# Mutating an antibody Fv against a Burkholderiales DNA-binding protein

The target is a DNA-binding protein from Burkholderiales: MLEKSDSKRGQAVSDSSLSGSNAGPEKIYLDALEKGIWQIQSCTECRKAIFYPRNVCPHCGGTALSWIAPSGNGTVYSSSTIHRSQEHGGDYNVSLIDLDEGARMMSTVLGCAPLDVKIGMPVKARIDSSATQPRVVFDVVEVGK

The starting Fv, with VH and VL each numbered sequentially: VH: EVKLHQSGAELVNPGASVKISCKAPGYTDKNPNMEWVKQRPGHGLEWIGEIYLDDGKTNYNEKFKDKATFTADTSSNTAYMQLSSLTSDDSAVYYCAKPGVKYWGQGTTVTVSS VL: DIELTQSPSSMYASLGERVTITCKASQDSSQPINWFQQKPGKSPKTLIYHTDRLMDGVPSRFSGSGSGQDYSLIISSLEFEDMGIYYCLQIPPFSSTFGGGTKLELK

Predicted starting complex, target first:
Amino acid sequence: MLEKSDSKRGQAVSDSSLSGSNAGPEKIYLDALEKGIWQIQSCTECRKAIFYPRNVCPHCGGTALSWIAPSGNGTVYSSSTIHRSQEHGGDYNVSLIDLDEGARMMSTVLGCAPLDVKIGMPVKARIDSSATQPRVVFDVVEVGK
Amino acid sequence: EVKLHQSGAELVNPGASVKISCKAPGYTDKNPNMEWVKQRPGHGLEWIGEIYLDDGKTNYNEKFKDKATFTADTSSNTAYMQLSSLTSDDSAVYYCAKPGVKYWGQGTTVTVSS
Amino acid sequence: DIELTQSPSSMYASLGERVTITCKASQDSSQPINWFQQKPGKSPKTLIYHTDRLMDGVPSRFSGSGSGQDYSLIISSLEFEDMGIYYCLQIPPFSSTFGGGTKLELK
């Protein structure tokens, strides 16, 4: 059974809380995004953040997981440009982002040309609802801010 | 099971610093976090902060960020907490604990002389 | 900034009695609670982790429950060795907060 939760950055957000629920962790994650809520998991046994959603901590093997609202802050760990013809939508960025919480996720960095995304750039998450399924993307944070 | 061994009792002068160690034989691989807890007589338990032994990242309770400094030596599986500018309020038993504060050290008593 | 308020701060109970100790969070962080028992002169011993999971070797008369802001530790039938001070701890990412403790004494 899914529990209702408030959207909070840097604070835990429940579902299951989640756990009267029979929904798998991926469904819980995606359903929250549909509501404008971004949440990731944390293991309460080893205290490390986890992404992608799952039932077992990849760091310690524990099953004591909770949902948290990440700050949205991160740093580009690696970056690639995927080249496509303009007919197929043009070039786009694929990057690995180290979240301040410690988890690493693959996403797209926006706010500059795909080739201008560099390792070490600070980025900020937002939910992009422009496609049929919402996703988390990252915007470049301007230097000096 | 994790067994945590802390350094022995300390009697120190006001204004001095003290460094407490916590050794986790076989802290191996899966639970790299070490947490620190303060207990004054009659005052319950206070979370001081944590250090991740694999990458050295720290998180401090705001109350203690100017009092405590965490370090670690991964080659010896040992975490350290230094307490600076000691006052009588720092007289307490200090515990190290493994993640989620599930497994506790035996405690280190620090006494700041008046 | 989350505070945990334990109730009662102390209590007397008889052998065989059902004992309930509560832990109320100042905000709903939706994060789990751990419960500890401490005997005089000893390190705390963890009884319950992740709100309702019993540590190995802890008697089944202990249980935990709760969600939101309200959490409980229950001793279904008090035994003599259960005397001591009980603490709750909430485990949000990057910080943790202890409750003030509950002293449990034999009536």
């Amino acid at each position: 059974m899914l529990e209702k939760s408030d959207s909070k950055r840097g604070q835990a957000v429940s579902d299951s809380s989640l756990s009267g629920s029979n929904a798998g962790p991926e469904k819980i994650y995606l359903d929250a995004l549909e509501k404008g809520i971004w949440q990731i998991q944390s293991c309460t046994e080893c205290r490390k953040a986890i992404f992608y959603p799952r039932n077992v901590c990849p760091h310690c093997g524990g099953t004591a997981l909770s949902w948290i609202a990440p700050s949205g802050n991160g740093t580009v760990y690696s970056s690639s440009t995927i080249h496509r013809s303009q007919e197929h939508g043009g070039d786009y960025n694929v990057s690995l982002i180290d979240l301040d919480e410690g988890a690493r996720m693959m996403s797209t960095v926006l706010g500059c040309a795909p080739l201008d995304v560099k390792i070490g750039m600070p980025v900020k998450a937002r939910i992009d609802s422009s496609a049929t399924q919402p996703r988390v993307v990252f915007d470049v944070v301007e230097v000096g801010k | 099971e994790v067994k945590l061994h802390q350094s022995g009792a300390e009697l120190v002068n006001p204004g001095a610093s003290v460094k407490i160690s916590c050794k986790a034989p076989g802290y191996t691989d899966k639970n790299p976090n070490m947490e620190w807890v303060k207990q004054r007589p009659g005052h319950g338990l206070e979370w001081i902060g944590e250090i991740y032994l694999d990458d050295g990242k720290t998180n401090y309770n705001e109350k203690f960020k100017d009092k405590a400094t965490f370090t670690a030596d991964t080659s010896s599986n040992t975490a350290y907490m230094q307490l600076s500018s000691l006052t009588s309020d720092d007289s307490a038993v200090y515990y190290c604990a493994k993640p989620g504060v599930k497994y506790w050290g035996q405690g280190t008593t620090v006494t700041v002389s008046s | 900034d989350i505070e945990l308020t334990q109730s009662p701060s102390s209590m007397y109970a008889s052998l065989g009695e059902r004992v309930t100790i509560t832990c109320k969070a100042s905000q709903d962080s939706s994060q789990p609670i751990n419960w500890f028992q401490q005997k005089p002169g000893k390190s705390p011993k963890t009884l319950i982790y992740h709100t309702d999971r019993l540590m190995d070797g802890v008697p089944s008369r202990f249980s935990g429950s709760g969600s939101g802001q309200d959490y409980s530790l229950i001793i279904s039938s008090l035994e003599f060795e259960d005397m001591g001070i009980y603490y709750c701890l909430q485990i949000p990412p990057f910080s943790s907060t202890f409750g003030g403790g509950t002293k449990l004494e034999l009536k």

All structures and binding outcomes here are computed, not measured.

Step 1. The VL S96→R variant has far lower predicted affinity than the starting design, which remains the incumbent. The serine, in CDR-L3, only grazes target R47, and with arginine there the Fv can no longer be placed reliably on the target. A long, positive side chain beside another arginine probably brings both crowding and repulsion.

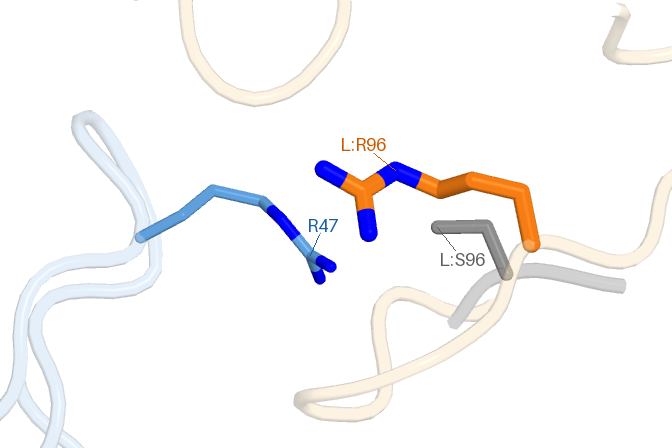
VL S96→R beside target R47, with the old side chain in gray, the new one in orange and the target in blue. The close-ups each come from a single predicted structure, whose polar contacts are dashed; the text follows the consensus of the predictions, so the two can differ.

Step 2. Following VL P32→E/F94→L, the Fv is predicted to bind much more weakly. In the incumbent, P32 in CDR-L1 rests against target T44, and F94 in CDR-L3 against target E101. The double mutant has no dependable binding mode. Losing the rigid proline or the aromatic ring could be responsible, as could the added charge, but this step cannot separate them.

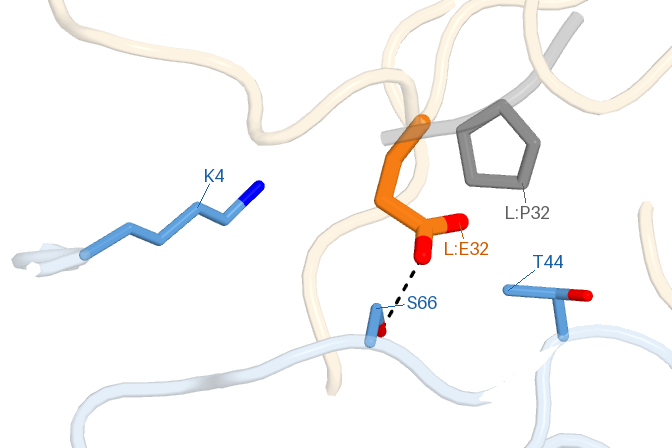
VL P32→E with target K4, T44 and S66.

Step 3. With VL Q31→E, modelled binding is sharply reduced. This CDR-L1 glutamine hydrogen-bonds to target S66 and the backbone of target W67, both in a strand, while the mutant finds no convincing placement. Glutamate has nearly the same shape, but its side chain is charged and cannot donate a hydrogen bond, which suggests that the neutral amide matters.

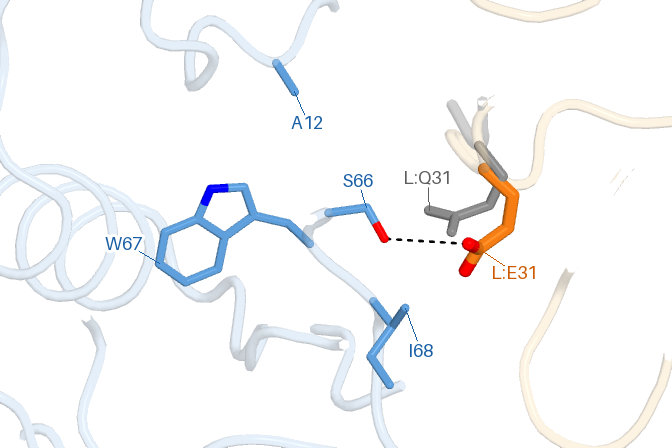
VL Q31→E with target A12, S66, W67 and I68.

Step 4. For VL Q31→I, predicted binding deteriorates relative to the incumbent. Isoleucine gives up the glutamine's hydrogen bonds and makes no lasting contact of its own. VL H50 also loses its hold on target T44, and VL R53 its packing against target A64. Both replacements at this position point to a need for the amide's hydrogen bonding.

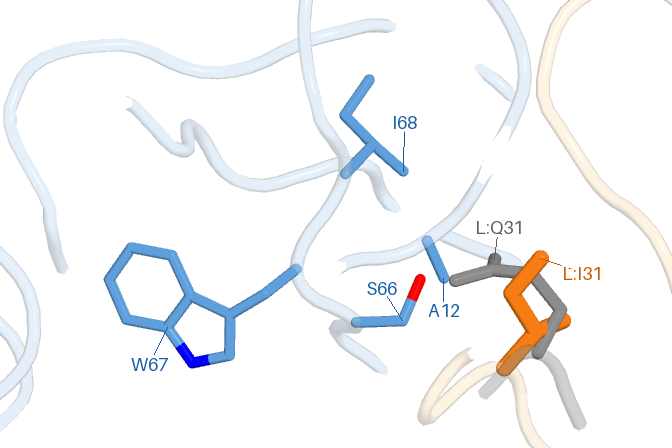
VL Q31→I with target A12, S66, W67 and I68.

Step 5. The computed consequence of VL P93→L/S95→T is strengthened binding, and this variant becomes the incumbent. Where the CDR-L3 proline lay against only target I68, leucine also reaches target S42, R47, K48 and E101. Threonine keeps the serine's backbone hydrogen bond to target R47. Across the interface, VH N31 and G100 gain hydrogen bonds to the backbone of target E45, and VH Y52 to that of target C46, though VH P99 comes away from C46. The leucine's wider reach is a plausible cause, but neither mutation is tested alone.

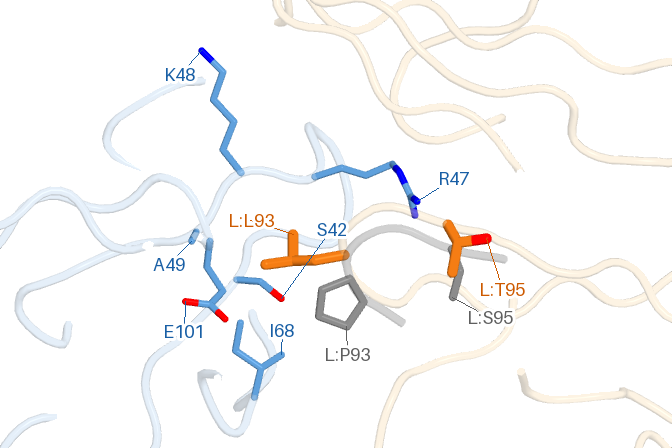
VL P93→L/S95→T with target S42, R47, K48, A49, I68 and E101.

Step 6. For predicted binding, VL P92→L is beneficial, and it is carried forward. This CDR-L3 position hydrogen-bonds to target R47 through its backbone both before and after, so the changes lie elsewhere. Framework residue VH W47 now meets target R47, while VH Y52 shifts its packing from R47 to target C46. VL I91 loses contact with target R47, and VL L93 with target S42. Removing the proline may let the loop settle differently around the arginine.

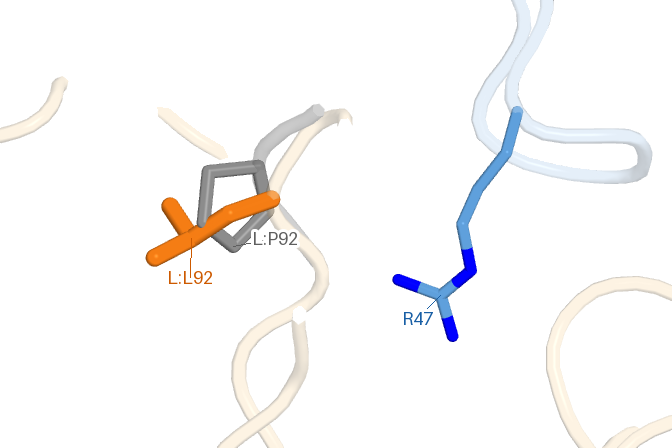
VL P92→L with target R47.

Step 7. The VL F94→H variant has far lower computed affinity than the incumbent. Phenylalanine lies against target E101, whereas histidine only brushes that residue and target R47. New packing between VH E35 and target R47 does not compensate. The smaller, more polar ring seems a poor substitute for the phenyl surface.

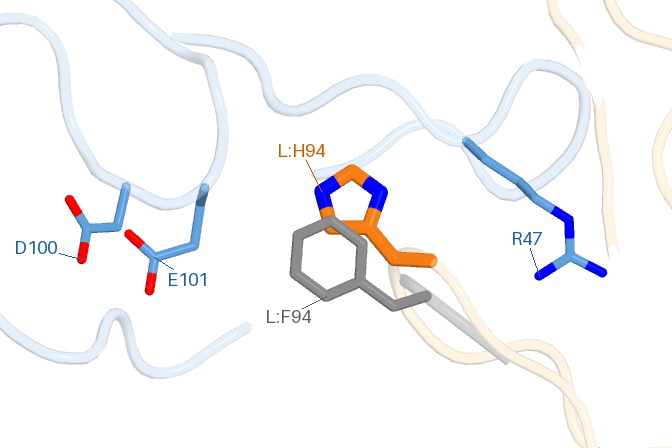
VL F94→H with target R47, D100 and E101.

Step 8. Following VL H50→W, the Fv is expected to bind much more weakly. The CDR-L2 histidine hydrogen-bonds to target T44 and the backbone of target L65, and nestles against target A64 and L65. With tryptophan, no trustworthy complex emerges. The larger ring probably neither fits this spot nor reproduces its polar contacts.

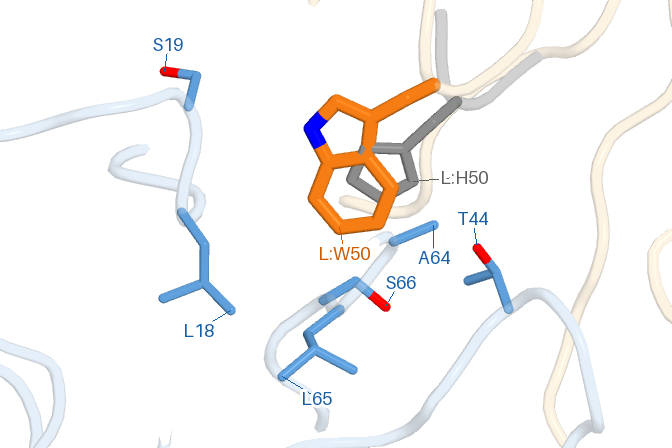
VL H50→W laid onto the earlier design's pose, with target L18, S19, T44, A64, L65 and S66.

Step 9. After VH N31→V, modelled binding is essentially unaltered, and the incumbent keeps its asparagine. Valine preserves this CDR-H1 position's packing against target C46 and C60 but drops the hydrogen bond to the backbone of target E45. VH N33 picks up a bond to that backbone, which may explain the even trade.

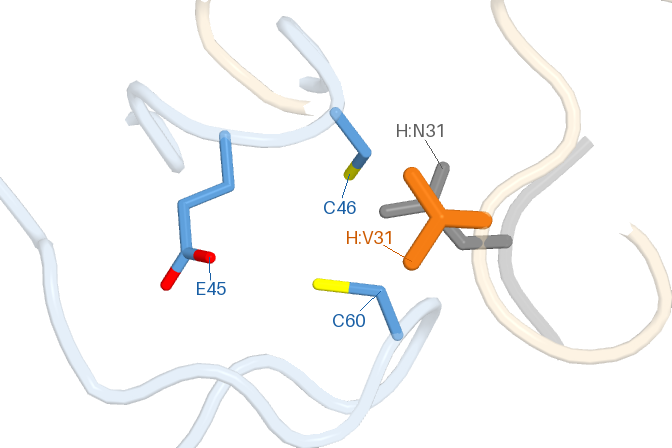
VH N31→V with target E45, C46 and C60.

Step 10. For VH P99→N, predicted binding improves, giving a new incumbent. The CDR-H3 proline presses against target E45, while asparagine only skims it, so the contacts do not explain the gain. One possibility is that the loop benefits from a less constrained backbone.

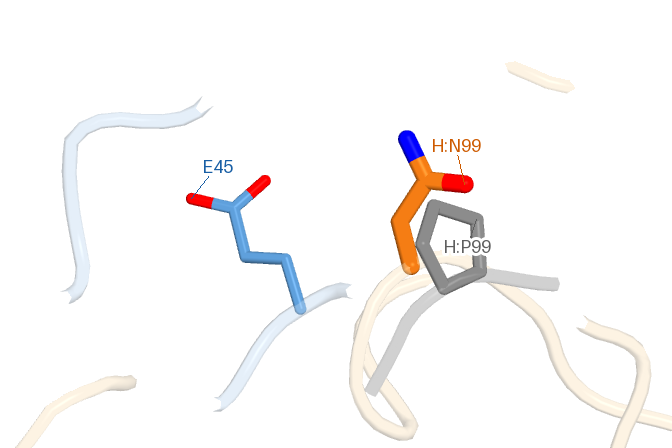
VH P99→N with target E45.

Step 11. Combining VH K30→N/VL L93→S weakens predicted binding. At VH position 30 in CDR-H1, either residue makes only glancing contact with target H59 and C60. At VL position 93, leucine's packing against target R47, K48 and E101 gives way to serine's faint contact with target R47 and I68. VH Y52 also loses its hydrogen bond to the target R47 backbone, and VL F94 its packing against target E101. The missing leucine bulk looks the likelier cause, though the pairing leaves that unproven.

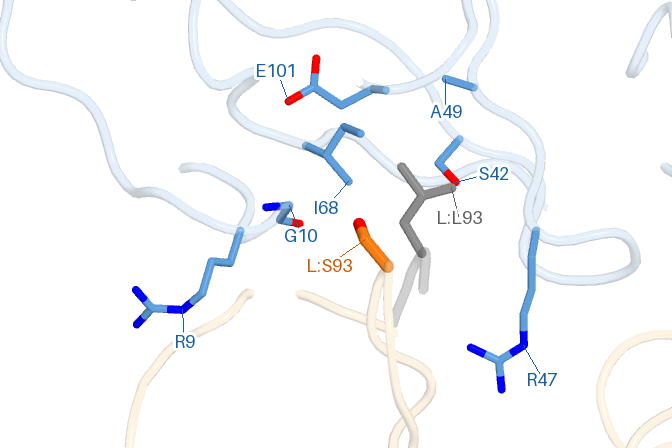
VL L93→S with target R9, G10, S42, R47, A49, I68 and E101.

Step 12. For computed binding, VL R53→K is about neutral, and the incumbent stands. The CDR-L2 arginine hydrogen-bonds to the side chain and backbone of target T63, while lysine holds no persistent contact. Those bonds appear dispensable, at least when a long, positive side chain remains.

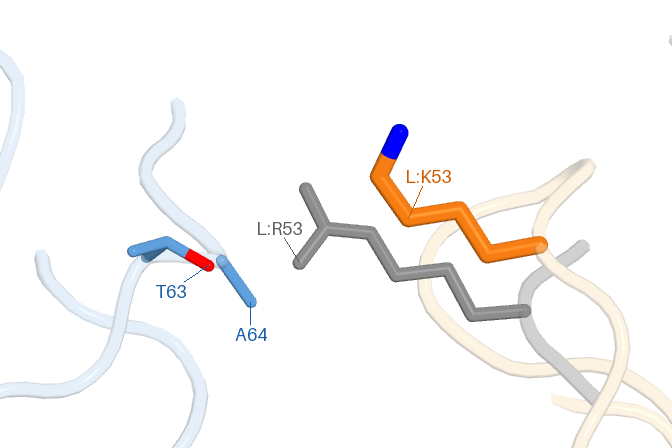
VL R53→K with target T63 and A64.

Step 13. The VH N99→Y variant has far lower predicted affinity than the incumbent. Tyrosine restores the packing against target E45 that asparagine lacks. VH N33 and Y52 gain packing against target R47, and VH D54 forms a salt bridge with target K48. In exchange, VH N31, W47 and Y52 lose packing against target C60, R47 and C46, respectively. The bulky ring may push its neighbors into a poorer arrangement. Both proline and tyrosine touch target E45 more closely than asparagine does, and both fare worse.

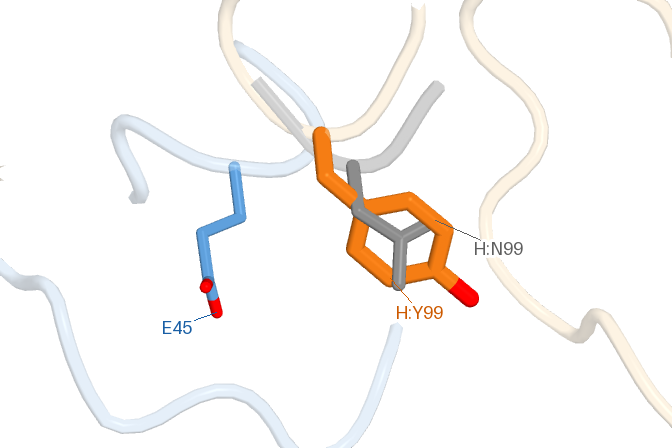
VH N99→Y with target E45.

Step 14. Following VL R53→A, the Fv is predicted to bind much more weakly. Like lysine, alanine loses the hydrogen bonds to target T63, but this time the Fv shifts on the target and VH Y52 loses its packing against target C46. Since lysine is tolerated, length or positive charge probably matters more here than those bonds.

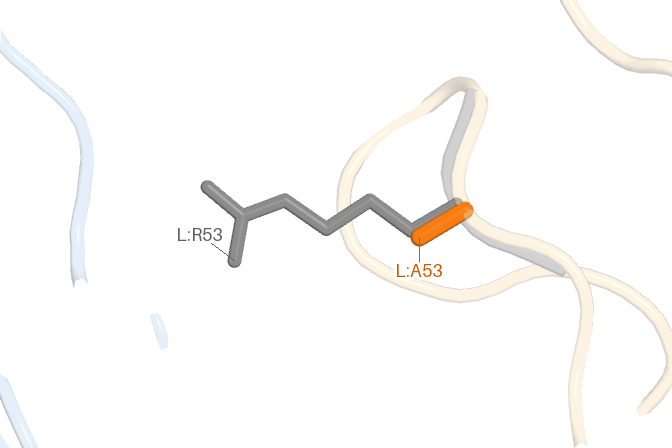
VL R53→A, with the old binder laid onto the new pose and no target residue near enough to draw.

The best design overall carries VL P92→L/P93→L/S95→T and VH P99→N. It has a confidently modelled interface and is predicted to bind far better than the start.

Its sequence: VH: EVKLHQSGAELVNPGASVKISCKAPGYTDKNPNMEWVKQRPGHGLEWIGEIYLDDGKTNYNEKFKDKATFTADTSSNTAYMQLSSLTSDDSAVYYCAKNGVKYWGQGTTVTVSS VL: DIELTQSPSSMYASLGERVTITCKASQDSSQPINWFQQKPGKSPKTLIYHTDRLMDGVPSRFSGSGSGQDYSLIISSLEFEDMGIYYCLQILLFTSTFGGGTKLELK

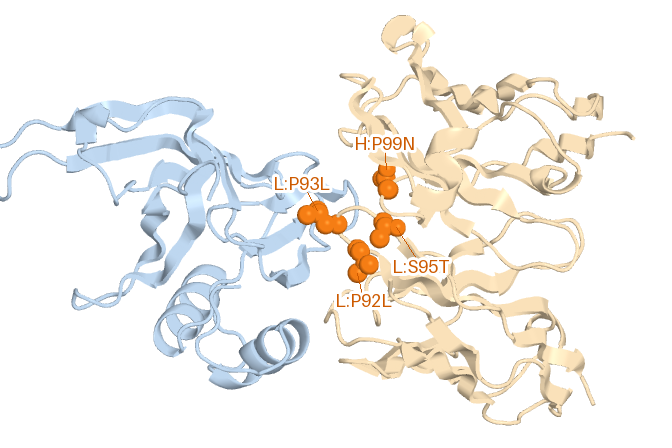
The final complex, with the target in pale blue, the Fv in pale orange and side chains that differ from the start as orange spheres.

The predictions favor a binder that surrounds target R47. Acidic VH E35 and E50 form salt bridges with it, VH W47 and VL L93 pack against it, and VL S96 and the backbones of VL L92 and T95 supply hydrogen bonds. Nearby, target E45 pairs with positive VH K102 and the backbone of VH G100, while VH Y52 bonds to the backbone of target C46 and R47.

Around that center, they favor hydrophobic bulk at VL 92 to 94, including phenylalanine at 94, along with glutamine at VL 31 and histidine at VL 50 for hydrogen bonding. VL 53 appears to need a long, positive side chain. Asparagine does best of the residues tried at VH 99, and VH 31 accepts asparagine or valine.

They disfavor arginine at VL 96, large aromatics at VL 50 or VH 99, alanine at VL 53, histidine at VL 94, and glutamate or isoleucine at VL 31. Every improving step replaces a CDR3 proline, but that is no general rule: tyrosine fares badly at one of those sites, as does the double mutant that removes VL P32.